# Side-chain swaps in a minibinder against a PhoU domain protein

The target is a PhoU domain-containing protein from Gemmatimonadota, or possibly one domain of it: MVDLLATLQPMARDPRLLLEMARQARGMLSGALDAFVRGDGALGRDICRRDDSVDALNRSVFRILLTHMMENPHIIGAAMELFLVSRNLERVADLATNIAEDVVFVVEGKTIKHHAEG

The starting design is a 93-residue minibinder with four helices: HMSIATMVAILERVFGKLANGEDLTESDVAAYPAVVRELRDIDDAADDDDDDQDERRLKRKLKRAAKRGDIAEVRKLLRKLEKKKEKRVAKKQ

In silico complex, binder last:
């Protein structure tokens, strides 16, 4: 079994970055699905804007983990697992953004088509 | 066979407990490695471009250098990994 404390040791002093990434990814996925169900283009646009925040968090996590690995090469295995987690949270946010973009496209297309009615 | 939503919820719960100084349950300790294994499988199955393949090669070299205690090579490989990540972020919209 992987030792959870050893795995998280590089981020033990500041797990809040990974927590915030997880919160944003979860909120964006849930929000994108809600926007899809409700046909809510404004919510869709909000989700698209949040993607920049997740990208910035991912960059911060990457820099912190690199610094820790350069200071202590013994933690490289655990740090690589955290890179994997951070990358996949970014992928979830990208998925949510793609869904939200589709909602905005459909809603704005319907709005334009309806107004153009003869 | 764990859903994306379930994986993210587990990660949020574990990182939240760590941030708040809360104890992890036996369930948390079991669930986190299961999430990591699922994510590793997803990452391994992803369609990779040349930059992704290069990054994986660097990570493998990094793990081997660390295992043999070659600190100079570790630092060299970490700098290469840092440069590759920065270049990739700049290309992303």
């Amino acid at each position: 079994m992987v030792d959870l404390l050893a795995t998280l040791q590089p981020m033990a002093r500041d797990p809040r970055l990974l927590l915030e990434m997880a919160r944003q990814a979860r909120g964006m996925l849930s929000g994108a699905l809600d926007a899809f169900v409700r046909g809510d283009g404004a919510l869709g646009r909000d989700i698209c804007r949040r993607d920049d925040s997740v990208d910035a968090l991912n960059r911060s996590v990457f820099r912190i983990l690199l610094t820790h690995m350069m200071e202590n090469p013994h933690i490289i295995g655990a740090a690589m697992e955290l890179f994997l987690v951070s990358r996949n949270l970014e992928r979830v946010a990208d998925l949510a953004t793609n869904i939200a973009e589709d909602v905005v496209f459909v809603v704005e297309g319907k709005t334009i088509k309806h107004h153009a009615e003869g | 066979h764990m859903s994306i939503a379930t994986m993210v919820a587990i990660l949020e719960r574990v990182f939240g407990k760590l941030a708040n100084g809360e104890d992890l349950t036996e369930s948390d300790v079991a669930a986190y490695p299961a999430v990591v294994r699922e994510l590793r499988d997803i990452d391994d199955a992803a369609d990779d471009d040349d930059d992704d393949q290069d990054e994986r090669r660097l990570k493998r070299k990094l793990k081997r250098a660390a295992k043999r205690g070659d600190i100079a090579e570790v630092r060299k490989l970490l700098r290469k990994l840092e440069k590759k990540k920065e270049k990739r972020v700049a290309k992303k919209q």

The site is mostly helical. Binder helices 1 and 2 meet nonpolar target residues such as L4, L8, L19, V85 and L89, while helices 3 and 4 reach target F62, L66, M70, I76 and M80. Charged target residues, including R23, R26, E81, R87, E90 and R91, border these patches.

The structures and binding effects described here may be plausible, but all are computed, not measured. Each trial is compared with the reference, meaning the best design so far.

## Trial 1: E12D

Problem: E12, in binder helix 1, lies against target R23 and forms salt bridges with R23 and R26. Can aspartate do the same job?

Solution: The predicted effect is strongly negative, and the binder can no longer be placed reliably. Aspartate keeps the charge but is one methylene shorter, so it may not reach both arginines.

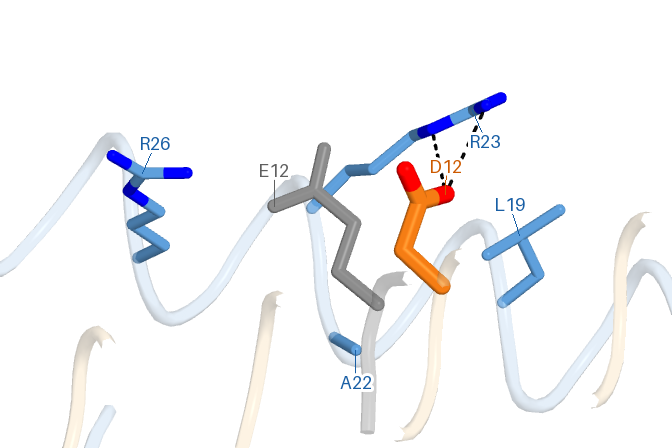
E12D is shown with the old side chain in gray, the new one in orange, and target L19, A22, R23 and R26 in blue. In every panel, a dashed line is a polar contact in that particular model; the description keeps to bonds found in a majority of the models.

## Trial 2: I4T

Problem: Early in binder helix 1, I4 rests on target V92. What happens with threonine there?

Solution: The swap is expected to hurt badly. No dependable binding arrangement emerges. Threonine is branched like isoleucine but smaller and polar, so it probably covers the valine poorly.

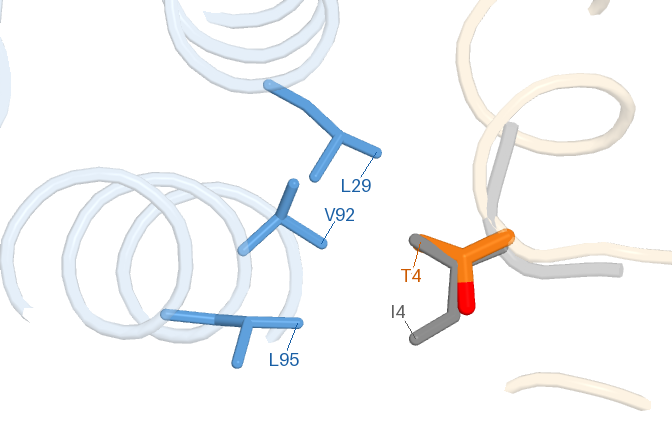
I4T is shown with target L29, V92 and L95.

## Trial 3: Y32W+R75F

Problem: Y32 in binder helix 2 contacts target L4, T7 and L8, while R75 in helix 4 hydrogen-bonds to the backbone of target M70. How do tryptophan and phenylalanine fare?

Solution: The pair comes out far behind in the prediction, with no trustworthy placement. Tryptophan may crowd its neighbors, and phenylalanine's side chain cannot donate the hydrogen bond. Either swap could be responsible.

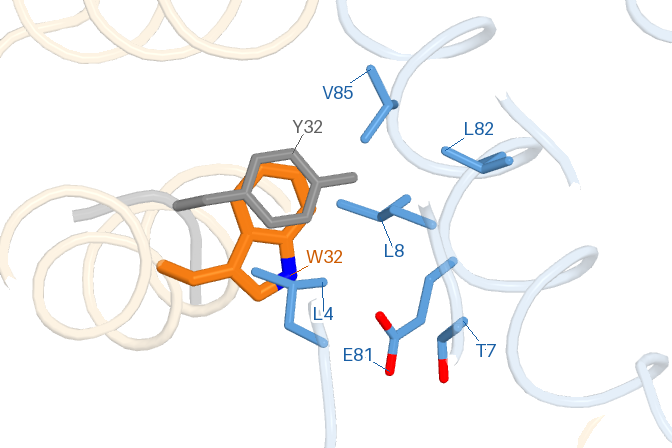
Y32W is shown among target L4, T7, L8, E81, L82 and V85.

## Trial 4: L18Q+L62T

Problem: Binder L18 in helix 1 touches target L8 and P15, and L62 in helix 3 touches target I76. What follows when both leucines become polar?

Solution: The combination is predicted to be beneficial and becomes the reference. Q18 keeps both contacts and adds a hydrogen bond to the backbone of target L8, while T62 meets target I76 and M80. Binder A19 also gains contact with target P15, and binder K63 with target M80. The hydrogen bond and broader packing may both contribute, but neither swap is tested alone.

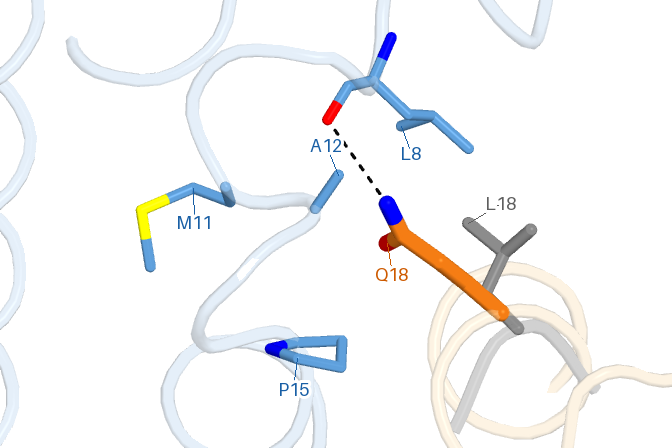
L18Q is shown beside target L8, M11, A12 and P15.

## Trial 5: F15I+A19Y

Problem: In binder helix 1, F15 sits among target L8, L18, L19 and V85, and A19 touches target P15. What if the first shrinks and the second grows?

Solution: This variant is expected to be a weaker binder and is set aside. I15 retains only target L18 and L19, while Y19 meets target R16 and L19 instead of P15. Binder Q18 also loses target P15. Reduced nonpolar packing is a plausible cause, though the two swaps cannot be separated here.

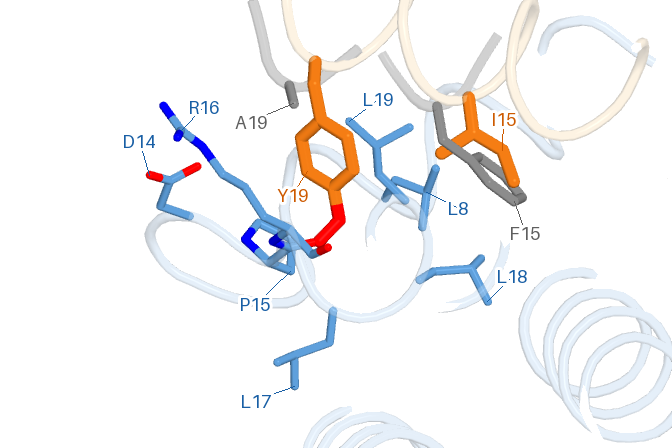
F15I+A19Y is shown with target residues including L8, P15, R16, L18 and L19.

## Trial 6: L78V

Problem: L78, in binder helix 4, nestles against target L66, M69 and M70. How does valine compare?

Solution: The predicted effect is negative. V78 makes no consistent target contact, and the binder shifts. Salt bridges to target R87 and R91 rearrange, and binder K59 loses target M80 and F83. Valine is hydrophobic too, but apparently too short for this patch.

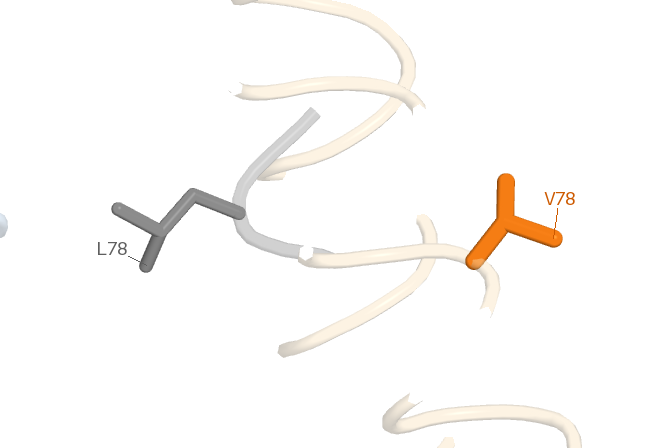
L78V is shown with the old binder overlaid on the new pose and no target residue near enough to draw.

## Trial 7: E12D

Problem: With L18Q+L62T in place, E12 in binder helix 1 still pairs with target R23 and R26. What does aspartate do in this setting?

Solution: The swap is again predicted to be highly deleterious, leaving the binder's position uncertain. The repeat supports the idea that this acid needs reach as well as charge.

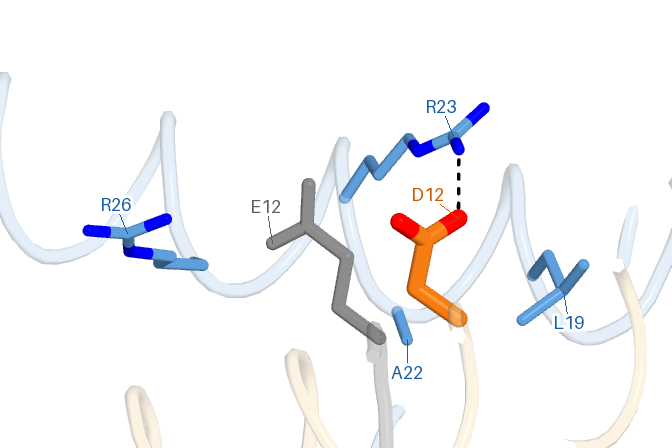
E12D is shown near target L19, A22, R23 and R26.

## Trial 8: R79H

Problem: R79, in binder helix 4, only grazes target M70. Does histidine change the picture?

Solution: The swap is predicted to be neutral and is not kept. H79 has the same marginal contact, which suggests that neither side chain contributes much to the interface.

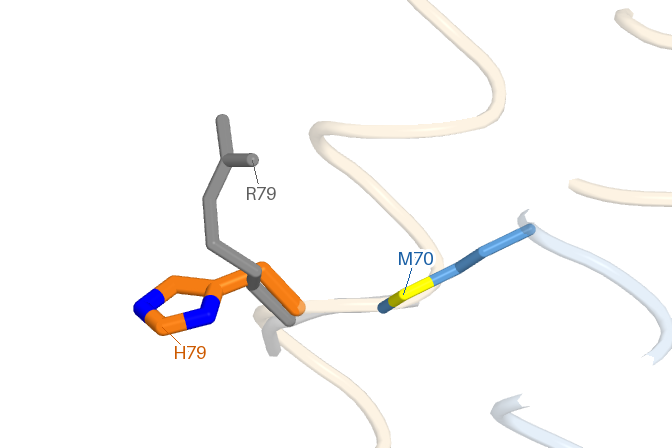
R79H is shown with target M70.

## Trial 9: E82D

Problem: E82, in binder helix 4, leans on target L66. What comes of shortening this acid?

Solution: It comes out about level in the prediction, so the reference stands. D82 keeps that contact and adds a salt bridge to target R63, while binder D48 pairs with target R87. The new pairs bring no evident gain, perhaps because water competes for the charges.

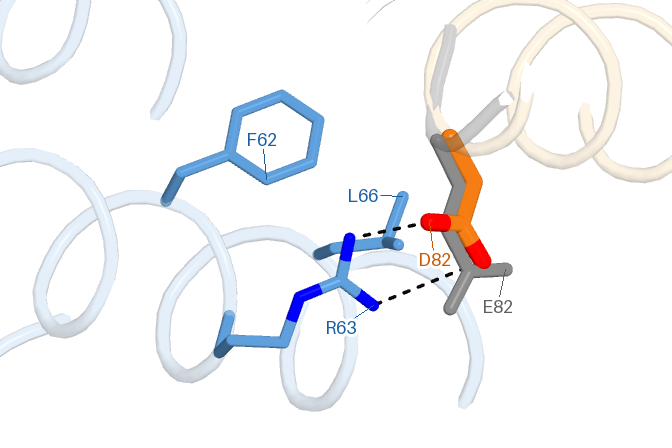
E82D is shown with target F62, R63 and L66.

## Trial 10: I42R

Problem: I42, in binder helix 2, makes only glancing contact with target N88. How is a long, positively charged side chain received?

Solution: The predicted effect is negligible, and isoleucine stays. R42 finds no lasting partner on the target, possibly because it can extend into solvent.

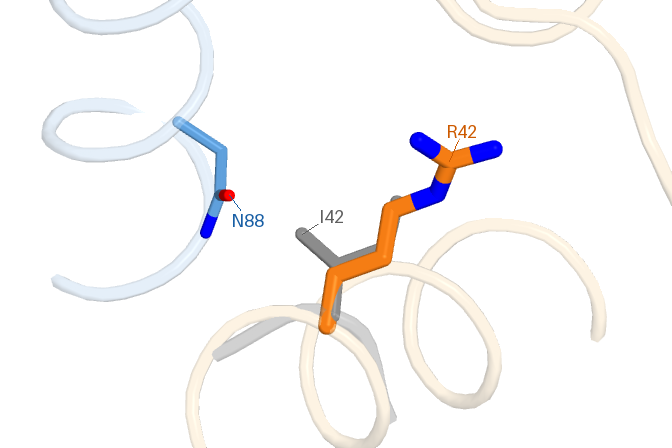
I42R is shown with target N88.

## Trial 11: F15L

Problem: The ring of F15, in binder helix 1, spans target L8, L18, L19 and V85. What does leucine alone do here?

Solution: The swap is expected to hurt. Like isoleucine earlier, leucine holds target L18 and L19 but loses L8 and V85. A new salt bridge between binder D48 and target R87 does not make up for it. The larger ring seems necessary to span all these nonpolar residues.

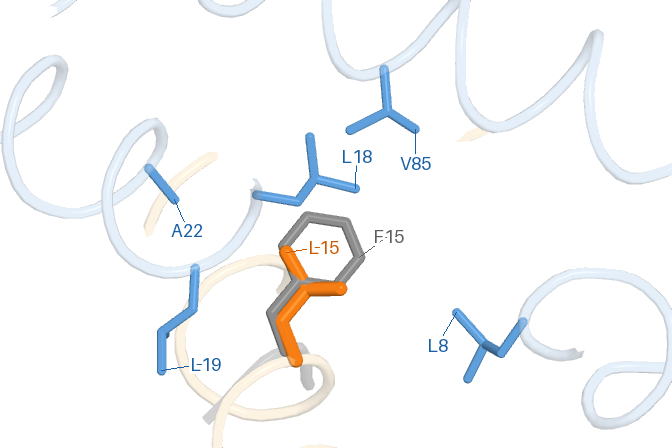
F15L is shown among target L8, L18, L19, A22 and V85.

## Trial 12: Y32I+L39T

Problem: In binder helix 2, Y32 covers target L4 and L8, and L39 meets target L84, V85 and N88. What results from two smaller, branched residues?

Solution: A much weaker binder is expected, and no convincing complex is modelled. Losing the ring, bringing a hydroxyl to a largely nonpolar patch, and threonine's low helix preference could each matter. Their shares are unknown.

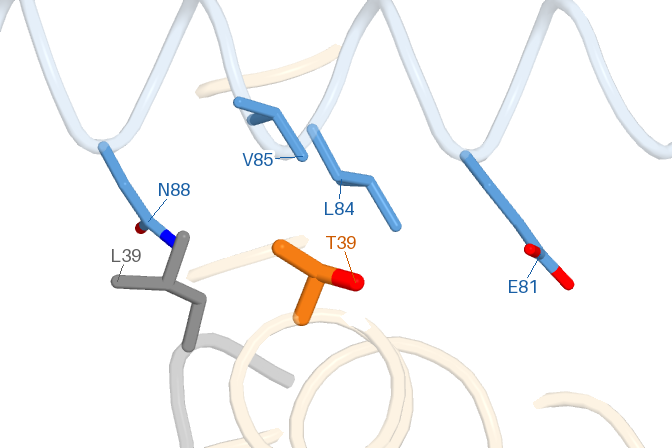
L39T is shown with target E81, L84, V85 and N88.

## Trial 13: V89M

Problem: Late in binder helix 4, V89 touches target R59. How does methionine perform?

Solution: V89M comes out ahead in the prediction and joins L18Q+L62T in the reference. M89 reaches target D55 as well as R59. Binder K85 gains a hydrogen bond to target N58, and binder R75 and R88 settle against target M70 and R87, respectively. The longer, flexible side chain, also better suited to a helix, may seat helix 4 more closely.

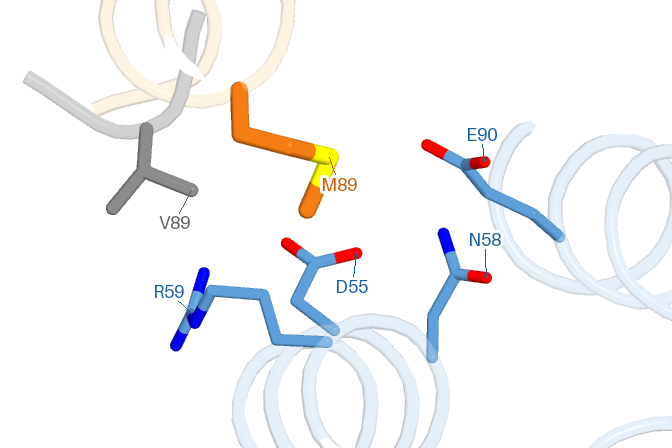
V89M is shown with target D55, N58, R59 and E90.

## Trial 14: L11N

Problem: L11, in binder helix 1, presses against target V85 and L89. What is the effect of asparagine, an amide of roughly similar shape?

Solution: The swap is predicted to be severely deleterious, with no reliable docked position. Burying an amide against these hydrocarbon side chains would probably cost it hydrogen bonds to water without replacing them.

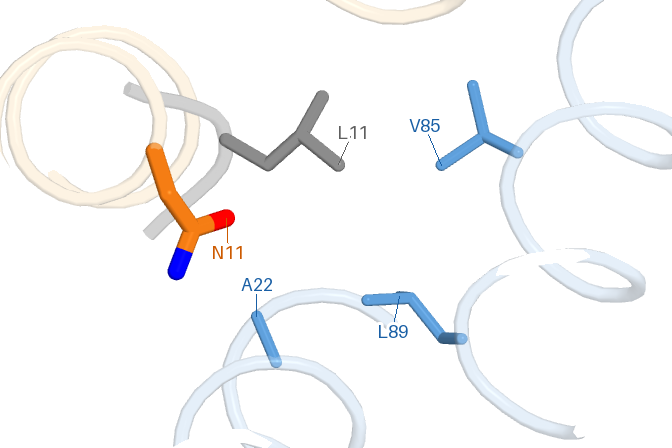
L11N is shown overlaid on the earlier design's pose, near target A22, V85 and L89.

## Trial 15: K85F

Problem: K85, in binder helix 4, hydrogen-bonds to target N58 and lies along target F62. What if phenylalanine takes its place?

Solution: The swap is expected to help and is carried into the reference. The hydrogen bond disappears, but F85 contacts target N58, R59 and F62. A broad ring beside another aromatic residue plausibly offers more than a flexible lysine's hydrogen bond.

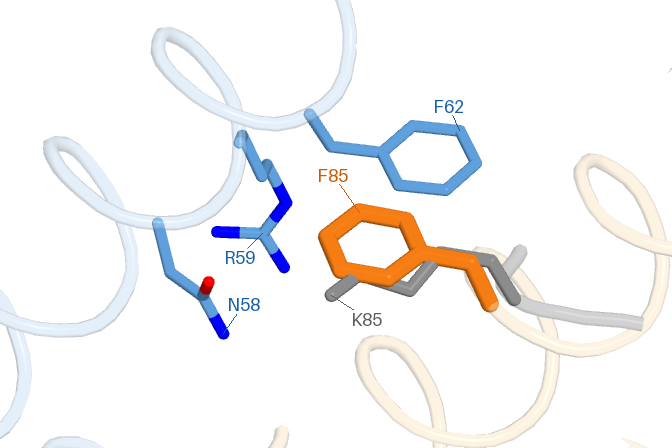
K85F is shown with target N58, R59 and F62.

## Trial 16: F15Y+R88E

Problem: F15 in binder helix 1 contacts target L8, L18, L19 and V85. R88 in helix 4 lies against the like-charged target R87 and forms a salt bridge with target E90. What do an added hydroxyl and a reversed charge bring?

Solution: The pair comes out behind in the prediction and is dropped. Y15 keeps the ring's contacts, whereas E88 has no stable target partner. Nearby charges rearrange: binder E55 pairs with target R87, and binder D48 loses target R91. Losing the bridge to target E90 may be the cost, but the tyrosine hydroxyl cannot be ruled out.

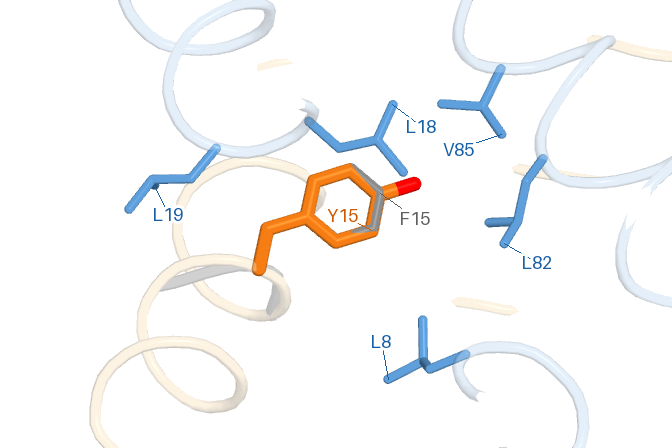
F15Y is shown among target L8, L18, L19, L82 and V85.

## The final design: L18Q+L62T+K85F+V89M

The best design overall is expected to be a much stronger binder than the start, and its interface is modelled with confidence.

Its sequence is: HMSIATMVAILERVFGKQANGEDLTESDVAAYPAVVRELRDIDDAADDDDDDQDERRLKRKTKRAAKRGDIAEVRKLLRKLEKKFEKRMAKKQ

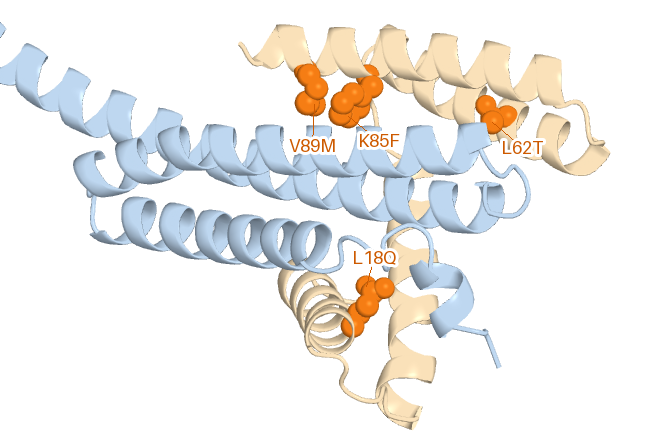
The final complex is shown with the target in pale blue, the binder in pale orange, and the L18Q+L62T+K85F+V89M side chains as orange spheres.

## What this target wants from a binder

The predictions favor a nonpolar face on binder helix 1: I4 against target V92, L11 against target V85 and L89, and the F15 ring reaching from target L8 to V85. Beside that face, they favor glutamate at position 12, long enough to pair with target R23 and R26.

On binder helix 4, they favor substantial hydrophobic side chains: L78 against target L66, M69 and M70, F85 beside target F62, and M89 on target R59. Binder Q18 and T62 are favored as a pair. Keeping binder Y32, L39, R75 and R88 is prudent, although each is changed only alongside another swap. Positions 42, 79 and 82 tolerate the swaps tried without predicted gain.

The predictions argue against shortening binder residues 12, 15 or 78, and against small polar residues at 4 or 11. Preserving charge or hydrophobicity is not enough where reach appears to matter, and an extra salt bridge does not by itself promise stronger predicted binding.